An arginine on one strand of ribonuclease P protein component 1, from Thermoprotei, stands out at this site, ringed by the heavy chain of an antibody Fv. None of these binders has been made or tested; all structures and binding effects are computed.

Target: MKRRGSNLRYHEILGLPVRVISSIDPGIEGVEGIVVNETMKTIEIRVGEREVVTFKSGTRYRFKIPETGEVVDIDGDMLLGRPEDRVRMVLKKR

Starting binder: VH: QVQLQQPGAELVKPGASVKLSCKASGYTFNYFLINWVKQRPGQGLEWIGNIKPQNGKIHYNEKFKNKATLTVDTSSSTAYMQLSSLTSDDSAVYYCANIAGSDVYWGQGTLVTVSA VL: DIVMTQAAPSVPVTPGESVSISCRSSKSLTHPDGITLLYWFLQRPGQSPQLLIYRGSNRASGVPDRFSGSGSGTAFTLRISRVEAEDVGVYYCLQTLQYPMTFGAGTKLELK

A model of the two together, with the target as the first chain:
């Protein structure tokens, strides 16, 4: 299934350009870079030489999808869980 | 490597002003808050305020709103804090810091000594 | 303003002992989704503060596993098992939930 704005929550986000639009943690708000790791509860963003661990809950992300050029704003709560588990949820819906 | 470089010391007279610098290197300056923290000799840490270089937005601790002025120069990746109307109570070490979850860096601090 | 209280200004310790350092806040630091906006820092003599714990319980990179953070709501604990000589310094908690950000007054860990 091709990665699009409407289904991004069900795909692996590793390697995507990302920006933190807002967060309950003021220290990470506005950071921008590339997703380099993802866990059940976190997204790690590389910003130059720095790597910032962000918690999905309480954070809103903006992703850019290179395949389509789409820019997608997603609440981190919608990204909770491991990427492989989110893919299984898509398969169950079908 | 990420660094926040601060001058080691400033000697100033009562009633004067001083402008402290915090030069960032090794990262994209615009994306990280610069926090300023005061520590009097033998005392604890006190948060002064912060500035977001990306948009210039500032938050001050009300205690310091009429004492400190925060600015940035994004072309030189440098944050500044000006302290005005200096008194002996302003004698302290002043730190700049990024505090971004797991990603935290402190400058070495500037010792400001207010002496006649 | 959120007041951060570290009730013990100093804690004497013998190397090899385990100790706990407490921090209390005047307001809950735990967001409804369970995230706690609390940091622990160590300031060794003559040095800048360094990060030990972020978000209440997460060890920063390079911090030994003998350091652990716990607590929620308004009561928080930093535990140090098997204290070593290099652990001497002042420990500060910091809340970042609400502006102004506020530190506790610090707890000095001293060798007996």
């Amino acid at each position: 299934m091709k990665r699009r704005g409407s289904n991004l929550r069900y795909h692996e986000i590793l390697g995507l350009p990302v920006r933190v639009i807002s967060s309950i943690d003021p220290g990470i708000e506005g950071v921008e870079g590339i997703v380099v790791n993802e866990t059940m509860k976190t997204i790690e963003i590389r910003v130059g030489e720095r790597e910032v661990v962000t918690f999905k809950s309480g954070t809103r992300y903006r992703f850019k999808i290179p395949e389509t050029g789409e820019v997608v704003d997603i609440d981190g709560d919608m990204l909770l869980g491991r990427p492989e588990d989110r893919v299984r949820m898509v398969l169950k819906k079908r | 490597q990420v660094q926040l470089q601060q001058p080691g010391a400033e000697l100033v007279k009562p009633g004067a002003s001083v402008k402290l610098s915090c030069k960032a290197s090794g990262y994209t300056f615009n994306y990280f808050l610069i926090n300023w923290v005061k520590q009097r000799p033998g005392q604890g840490l006190e948060w002064i305020g912060n500035i977001k270089p990306q948009n210039g937005k500032i938050h001050y601790n009300e205690k310091f709103k009429n004492k400190a002025t925060l600015t940035v120069d994004t072309s030189s990746s440098t944050a500044y804090m000006q302290l005005s109307s200096l008194t002996s109570d302003d004698s302290a070490v002043y730190y700049c810091a990024n505090i971004a979850g797991s990603d935290v860096y402190w400058g070495q601090g500037t010792l400001v000594t207010v002496s006649a | 303003d959120i007041v951060m209280t570290q009730a013990a200004p100093s804690v004497p310790v013998t190397p090899g002992e385990s100790v706990s350092i407490s921090c209390r806040s005047s307001k809950s630091l735990t967001h409804p989704d369970g995230i706690t906006l609390l940091y622990w820092f160590l300031q060794r003599p003559g040095q800048s503060p360094q990060l030990l714990i972020y978000r209440g319980s997460n060890r920063a990179s390079g911090v030994p596993d003998r350091f652990s953070g716990s607590g929620s709501g308004t009561a928080f604990t930093l535990r140090i098992s098997r204290v070593e000589a290099e652990d001497v310094g002042v420990y500060y908690c910091l809340q970042t939930l609400q502006y102004p950000m506020t530190f506790g007054a610090g707890t000095k860990l001293e060798l007996k």

Numbering runs sequentially along each chain, not by an antibody scheme. Each step modifies the incumbent, the best design so far.

## Step 1

Q: In CDR-H1, heavy-chain Y31 lies against target V31, E32 and V47 and hydrogen-bonds to E32. Is Y31W safe for binding?

A: No, binding likely drops. No reliable pose emerges, perhaps because tryptophan is too bulky here. The starting design stays.

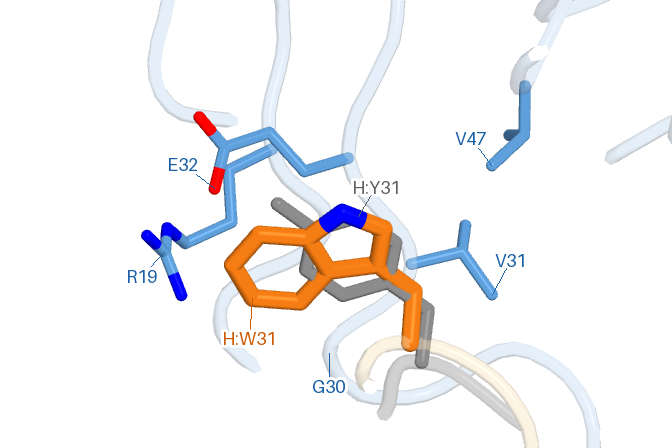
Heavy-chain Y31W near target V31, E32 and V47, with the old side chain gray, the new one orange and target residues blue. Only one of the repeated predictions is pictured each time, with dashes for its possible hydrogen bonds; the text counts only contacts that most of the models share.

## Step 2

Q: Heavy-chain T28 (CDR-H1) grazes target V47, while heavy-chain S102 (CDR-H3) contacts target V53 and hydrogen-bonds to its backbone. How do T28I and S102N rate together?

A: Beneficial, most likely, and both carry forward. I28 settles against V47, and N102 adds a hydrogen bond to the target E51 backbone. Either could explain the gain.

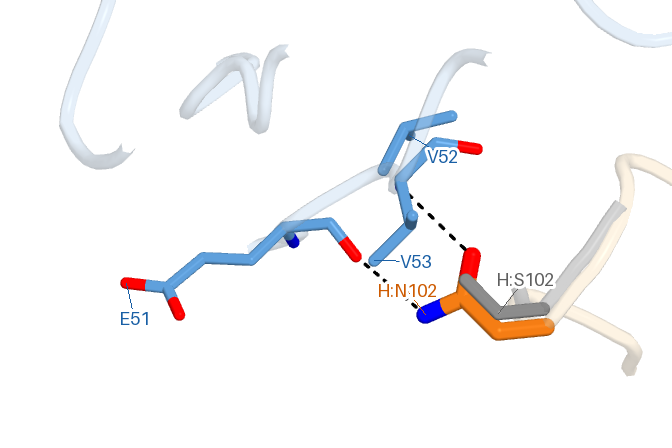
Heavy-chain S102N beside target E51, V52 and V53.

## Step 3

Q: Heavy-chain D103 (CDR-H3) touches target V52 and forms a salt bridge with target R50. What does D103Q do to the complex's strength?

A: Nothing notable is predicted. Glutamine trades the salt bridge for a hydrogen bond to the target E51 backbone, apparently an even exchange. D103 stays.

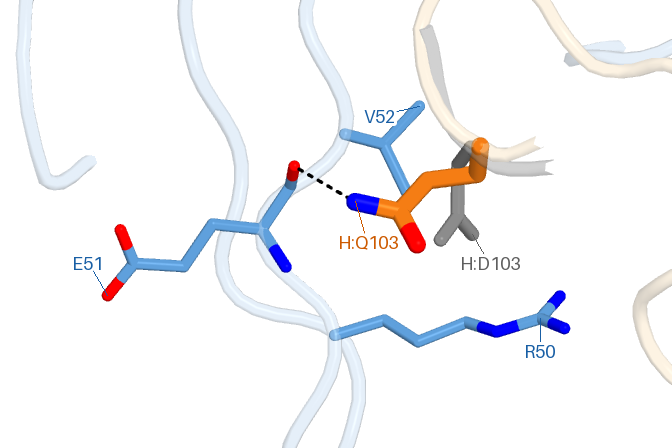
Heavy-chain D103Q beside target R50, E51 and V52.

## Step 4

Q: Heavy-chain Q54 (CDR-H2) only brushes target R19 and G30. Does Q54D affect binding at all?

A: Yes, it is predicted to strengthen it, and D54 joins the incumbent. Its new salt bridge with R19 probably outweighs the packing lost elsewhere, at target V31 and I24.

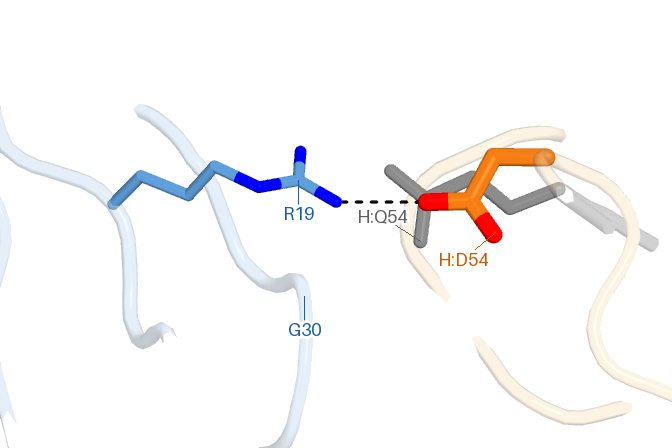
Heavy-chain Q54D beside target R19 and G30.

## Step 5

Q: Heavy-chain N102 bonds to the backbone of target E51 and V53; light-chain I35 (CDR-L1) rests on target I24 and F55. What follows from N102S with I35N?

A: Severely impaired predicted binding, so neither is kept. Serine misses E51, polar N35 gives up the hydrophobic packing, and light-chain R55 loses its bond to V53. The blame cannot be divided.

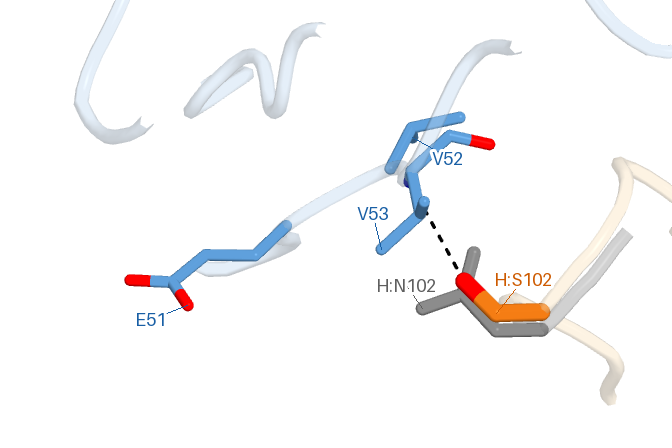
Heavy-chain N102S beside target E51, V52 and V53.

## Step 6

Q: Heavy-chain K52 (CDR-H2) hydrogen-bonds to the target E29 backbone, close to the like charge of target R19. Can K52R be made without losing binding?

A: Yes, binding should hold steady. Arginine still faces R19, while the E29 bond and packing at target P26 and G27 disappear. The contacts do not explain why this costs so little. K52 stays.

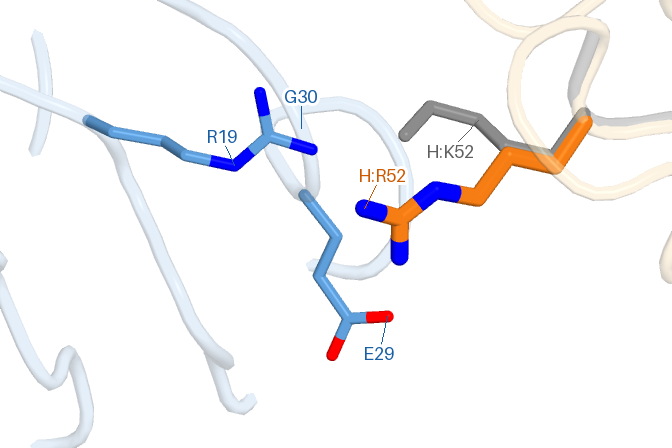
Heavy-chain K52R beside target R19, E29 and G30.

## Step 7

Q: Light-chain R55 (CDR-L2) pairs with target D25, bonds to the target V53 backbone and leans on target F55. How does R55L rate?

A: Neutral, most likely. Leucine keeps only the F55 contact, but new light-chain packing on target I24 and P26 may compensate. R55 stays.

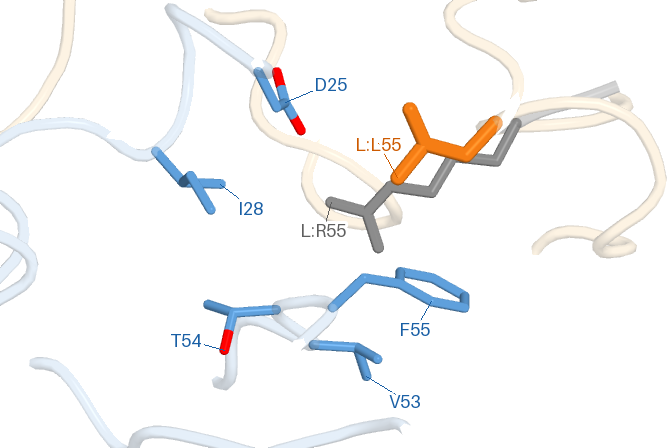
Light-chain R55L beside target D25, V53 and F55.

## Step 8

Q: Heavy-chain D103 still touches target V52 and pairs with target R50. What does D103S do to the complex's strength?

A: It strengthens it in the model and carries forward. Serine hydrogen-bonds to R50 through both side chain and backbone, and packing returns at target V31 and I24. Since uncharged glutamine brings no gain, serine's small size probably matters more than losing the charge.

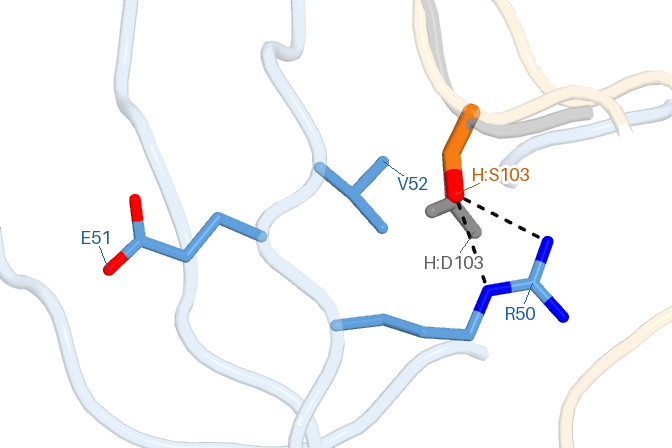
Heavy-chain D103S beside target R50, E51 and V52.

## Step 9

Q: Heavy-chain Y31 lies against target V31, E32 and V47; light-chain N58 (CDR-L2) has no lasting target contact. Do Y31F and N58D together affect binding?

A: Not really; the prediction is neutral, and the incumbent stands. F31 keeps the same packing, suggesting the hydroxyl is dispensable. D58 makes no lasting contact either, and light-chain R55 loses its salt bridge to target D25.

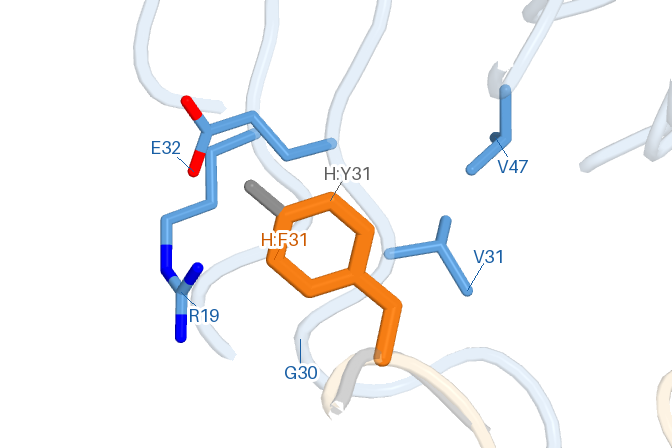
Heavy-chain Y31F beside target V31, E32 and V47.

## Step 10

Q: Heavy-chain N102 bonds to the backbone of target E51 and V53, and heavy-chain S103 to target R50. How would you characterise N102F with S103W?

A: Predicted binding is greatly impaired, with no dependable pose, and both are dropped. Large rings plausibly crowd the strand and forfeit hydrogen bonds, though neither substitution is tried alone.

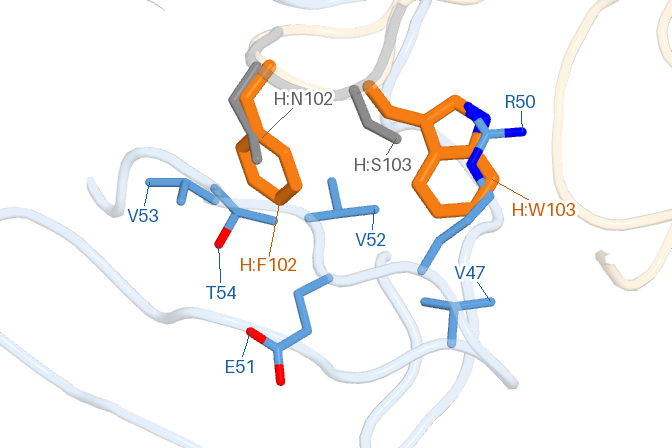
Heavy-chain N102F and S103W laid onto the incumbent's pose, near target R50, E51, V52 and V53.

## Step 11

Q: Heavy-chain Y105 (CDR-H3) lies against target R50. Is Y105R safe for binding?

A: Yes, binding should be about the same, even though packing gives way to neighbouring positive charges. This position may be peripheral enough to tolerate that. Y105 stays.

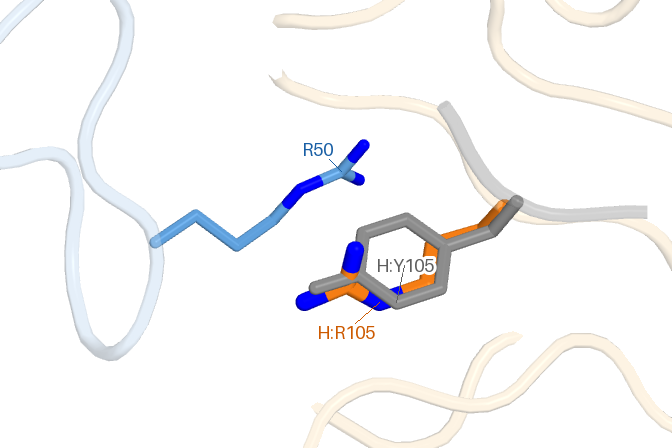
Heavy-chain Y105R beside target R50.

## Step 12

Q: Heavy-chain L33 (CDR-H1) rests on target P26. How does L33E rate?

A: Very harmful, most likely, so L33 stays. Glutamate hardly reaches target P26 and G27, and contacts with target V31 and V53 are lost elsewhere. A poorly partnered charge inside the interface is a plausible cause.

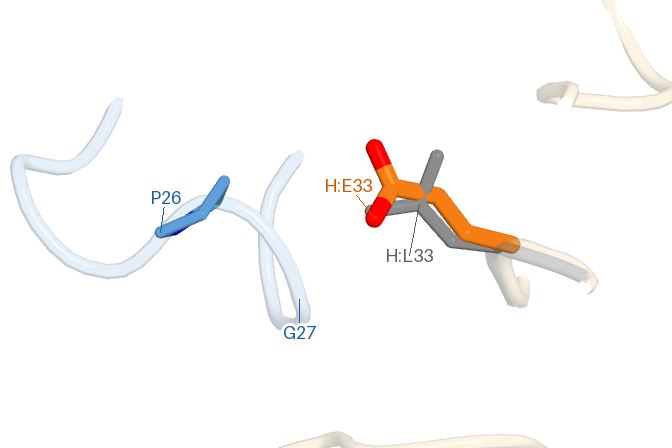
Heavy-chain L33E beside target P26 and G27.

## Step 13

Q: Heavy-chain Y31 covers target V31, E32 and V47; heavy-chain N98 (CDR-H3) touches and hydrogen-bonds to target R50. What do Y31I and N98L do to the complex?

A: They are predicted to weaken it sharply, leaving no trustworthy pose, and are discarded. Losing the flat ring, the polar partner for R50, or both could be responsible.

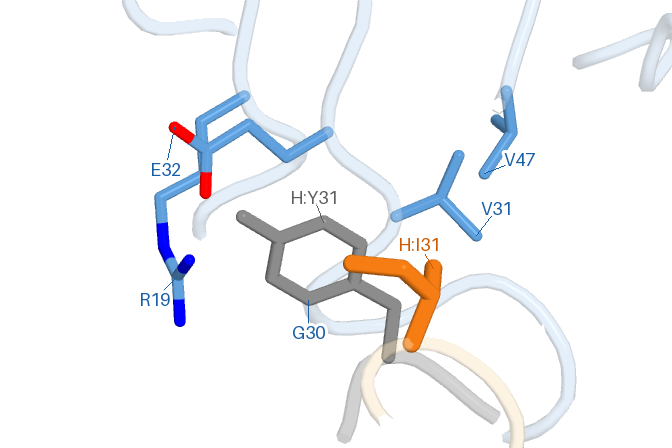
Heavy-chain Y31I beside target V31, E32 and V47.

## Step 14

Q: Heavy-chain L33 still rests on target P26. Does L33Q affect binding?

A: Not appreciably, in the model, and L33 stays. Glutamine touches target G27 and hydrogen-bonds to the backbone of target P26 and E29, while heavy-chain K52 gains a salt bridge to E29. Glutamate is similar in shape but cannot donate such bonds, so its charge probably explains the difference.

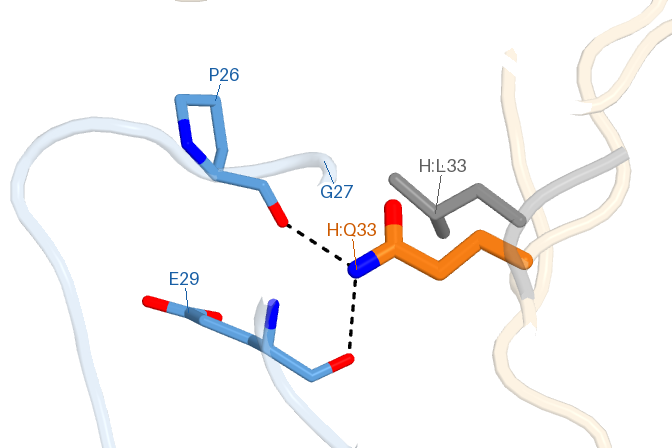
Heavy-chain L33Q beside target P26, G27 and E29.

## Step 15

Q: Heavy-chain Y105 lays its ring against target R50. What is the binding outcome of Y105F?

A: Essentially unchanged predicted binding. Phenylalanine makes the same contact and, as with arginine, the position seems permissive. The incumbent stands.

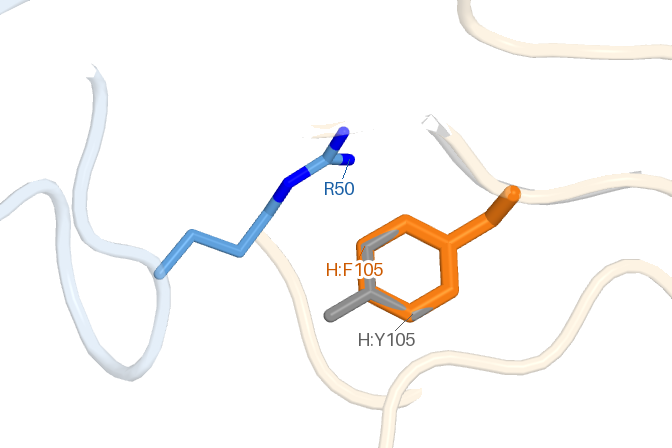
Heavy-chain Y105F beside target R50.

## Step 16

Q: Heavy-chain D54 pairs with target R19, and heavy-chain N102 bonds to the backbone of target E51 and V53. Can D54A and N102S be made without losing binding?

A: No, binding likely falls steeply, and neither is kept. Alanine leaves R19 unpaired, serine misses E51, and the light chain loses contacts at target V53 and F55. Both steps containing N102S fare badly, which points to asparagine's value without isolating it.

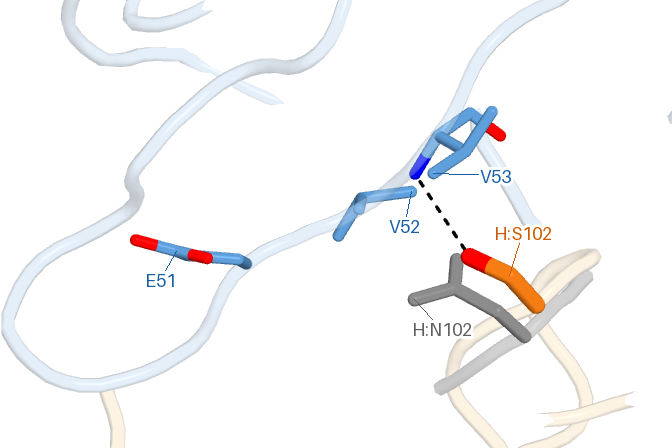
Heavy-chain N102S beside target E51, V52 and V53.

## Step 17

Q: Heavy-chain Y31 contacts target V31, E32 and V47; light-chain L37 (CDR-L1) contacts target I24 and D25. How do Y31F and L37I rate together?

A: Beneficial, most likely, and both are kept. F31 retains E32 and V47, while I37 also reaches target F55. Light-chain Y39 and T96 now hydrogen-bond to D25, which loses its salt bridge with light-chain R55. The neutral result in step 9 makes L37I the likelier contributor, but it is never tried alone.

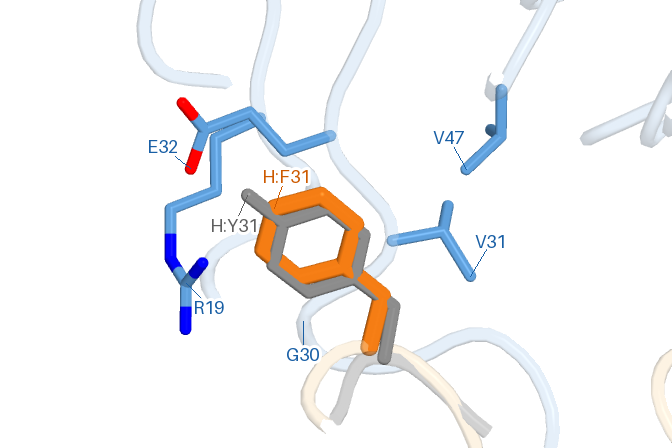
Heavy-chain Y31F beside target V31, E32 and V47.

## What this target wants

The best design comes from step 17, with heavy-chain T28I, Y31F, Q54D, S102N and D103S and light-chain L37I. It is predicted to bind far better than the start, with a confidently modelled interface.

Final binder: VH: QVQLQQPGAELVKPGASVKLSCKASGYIFNFFLINWVKQRPGQGLEWIGNIKPDNGKIHYNEKFKNKATLTVDTSSSTAYMQLSSLTSDDSAVYYCANIAGNSVYWGQGTLVTVSA VL: DIVMTQAAPSVPVTPGESVSISCRSSKSLTHPDGITILYWFLQRPGQSPQLLIYRGSNRASGVPDRFSGSGSGTAFTLRISRVEAEDVGVYYCLQTLQYPMTFGAGTKLELK

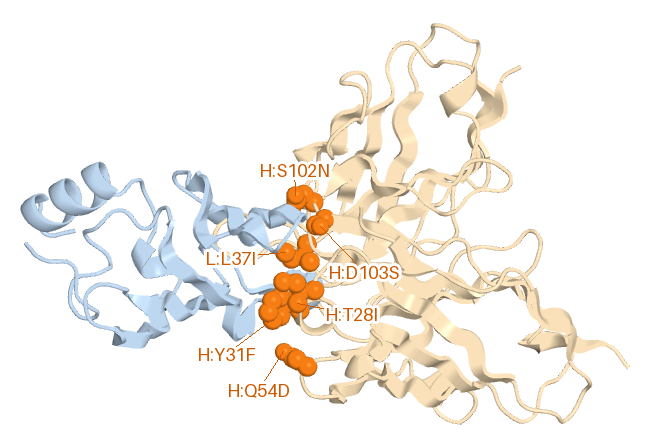
The whole final complex, target pale blue and binder pale orange, with side chains that differ from the start as orange spheres.

The predictions favor compact, neutral hydrogen-bonding residues along the target strand from R50 to V53: heavy-chain N98 and S103 at R50, and N102 at the backbone. They favor an acid at heavy-chain 54, facing target R19. Around target V47 they favor hydrophobic cover from heavy-chain I28, F32 and a tyrosine or phenylalanine at 31. On the light chain, the preferred design sets I35 and I37 against target F55 and gives target D25 hydrogen-bond donors.

Heavy-chain 52 and 105 and light-chain 55 tolerate the substitutions tried, and heavy-chain 33 accepts leucine or glutamine. The predictions argue against glutamate at heavy-chain 33 and tryptophan at 31. On the evidence of paired substitutions only, they also discourage large rings at heavy-chain 102 and 103, serine at 102, aliphatic residues at 31 and 98, and a polar residue at light-chain 35.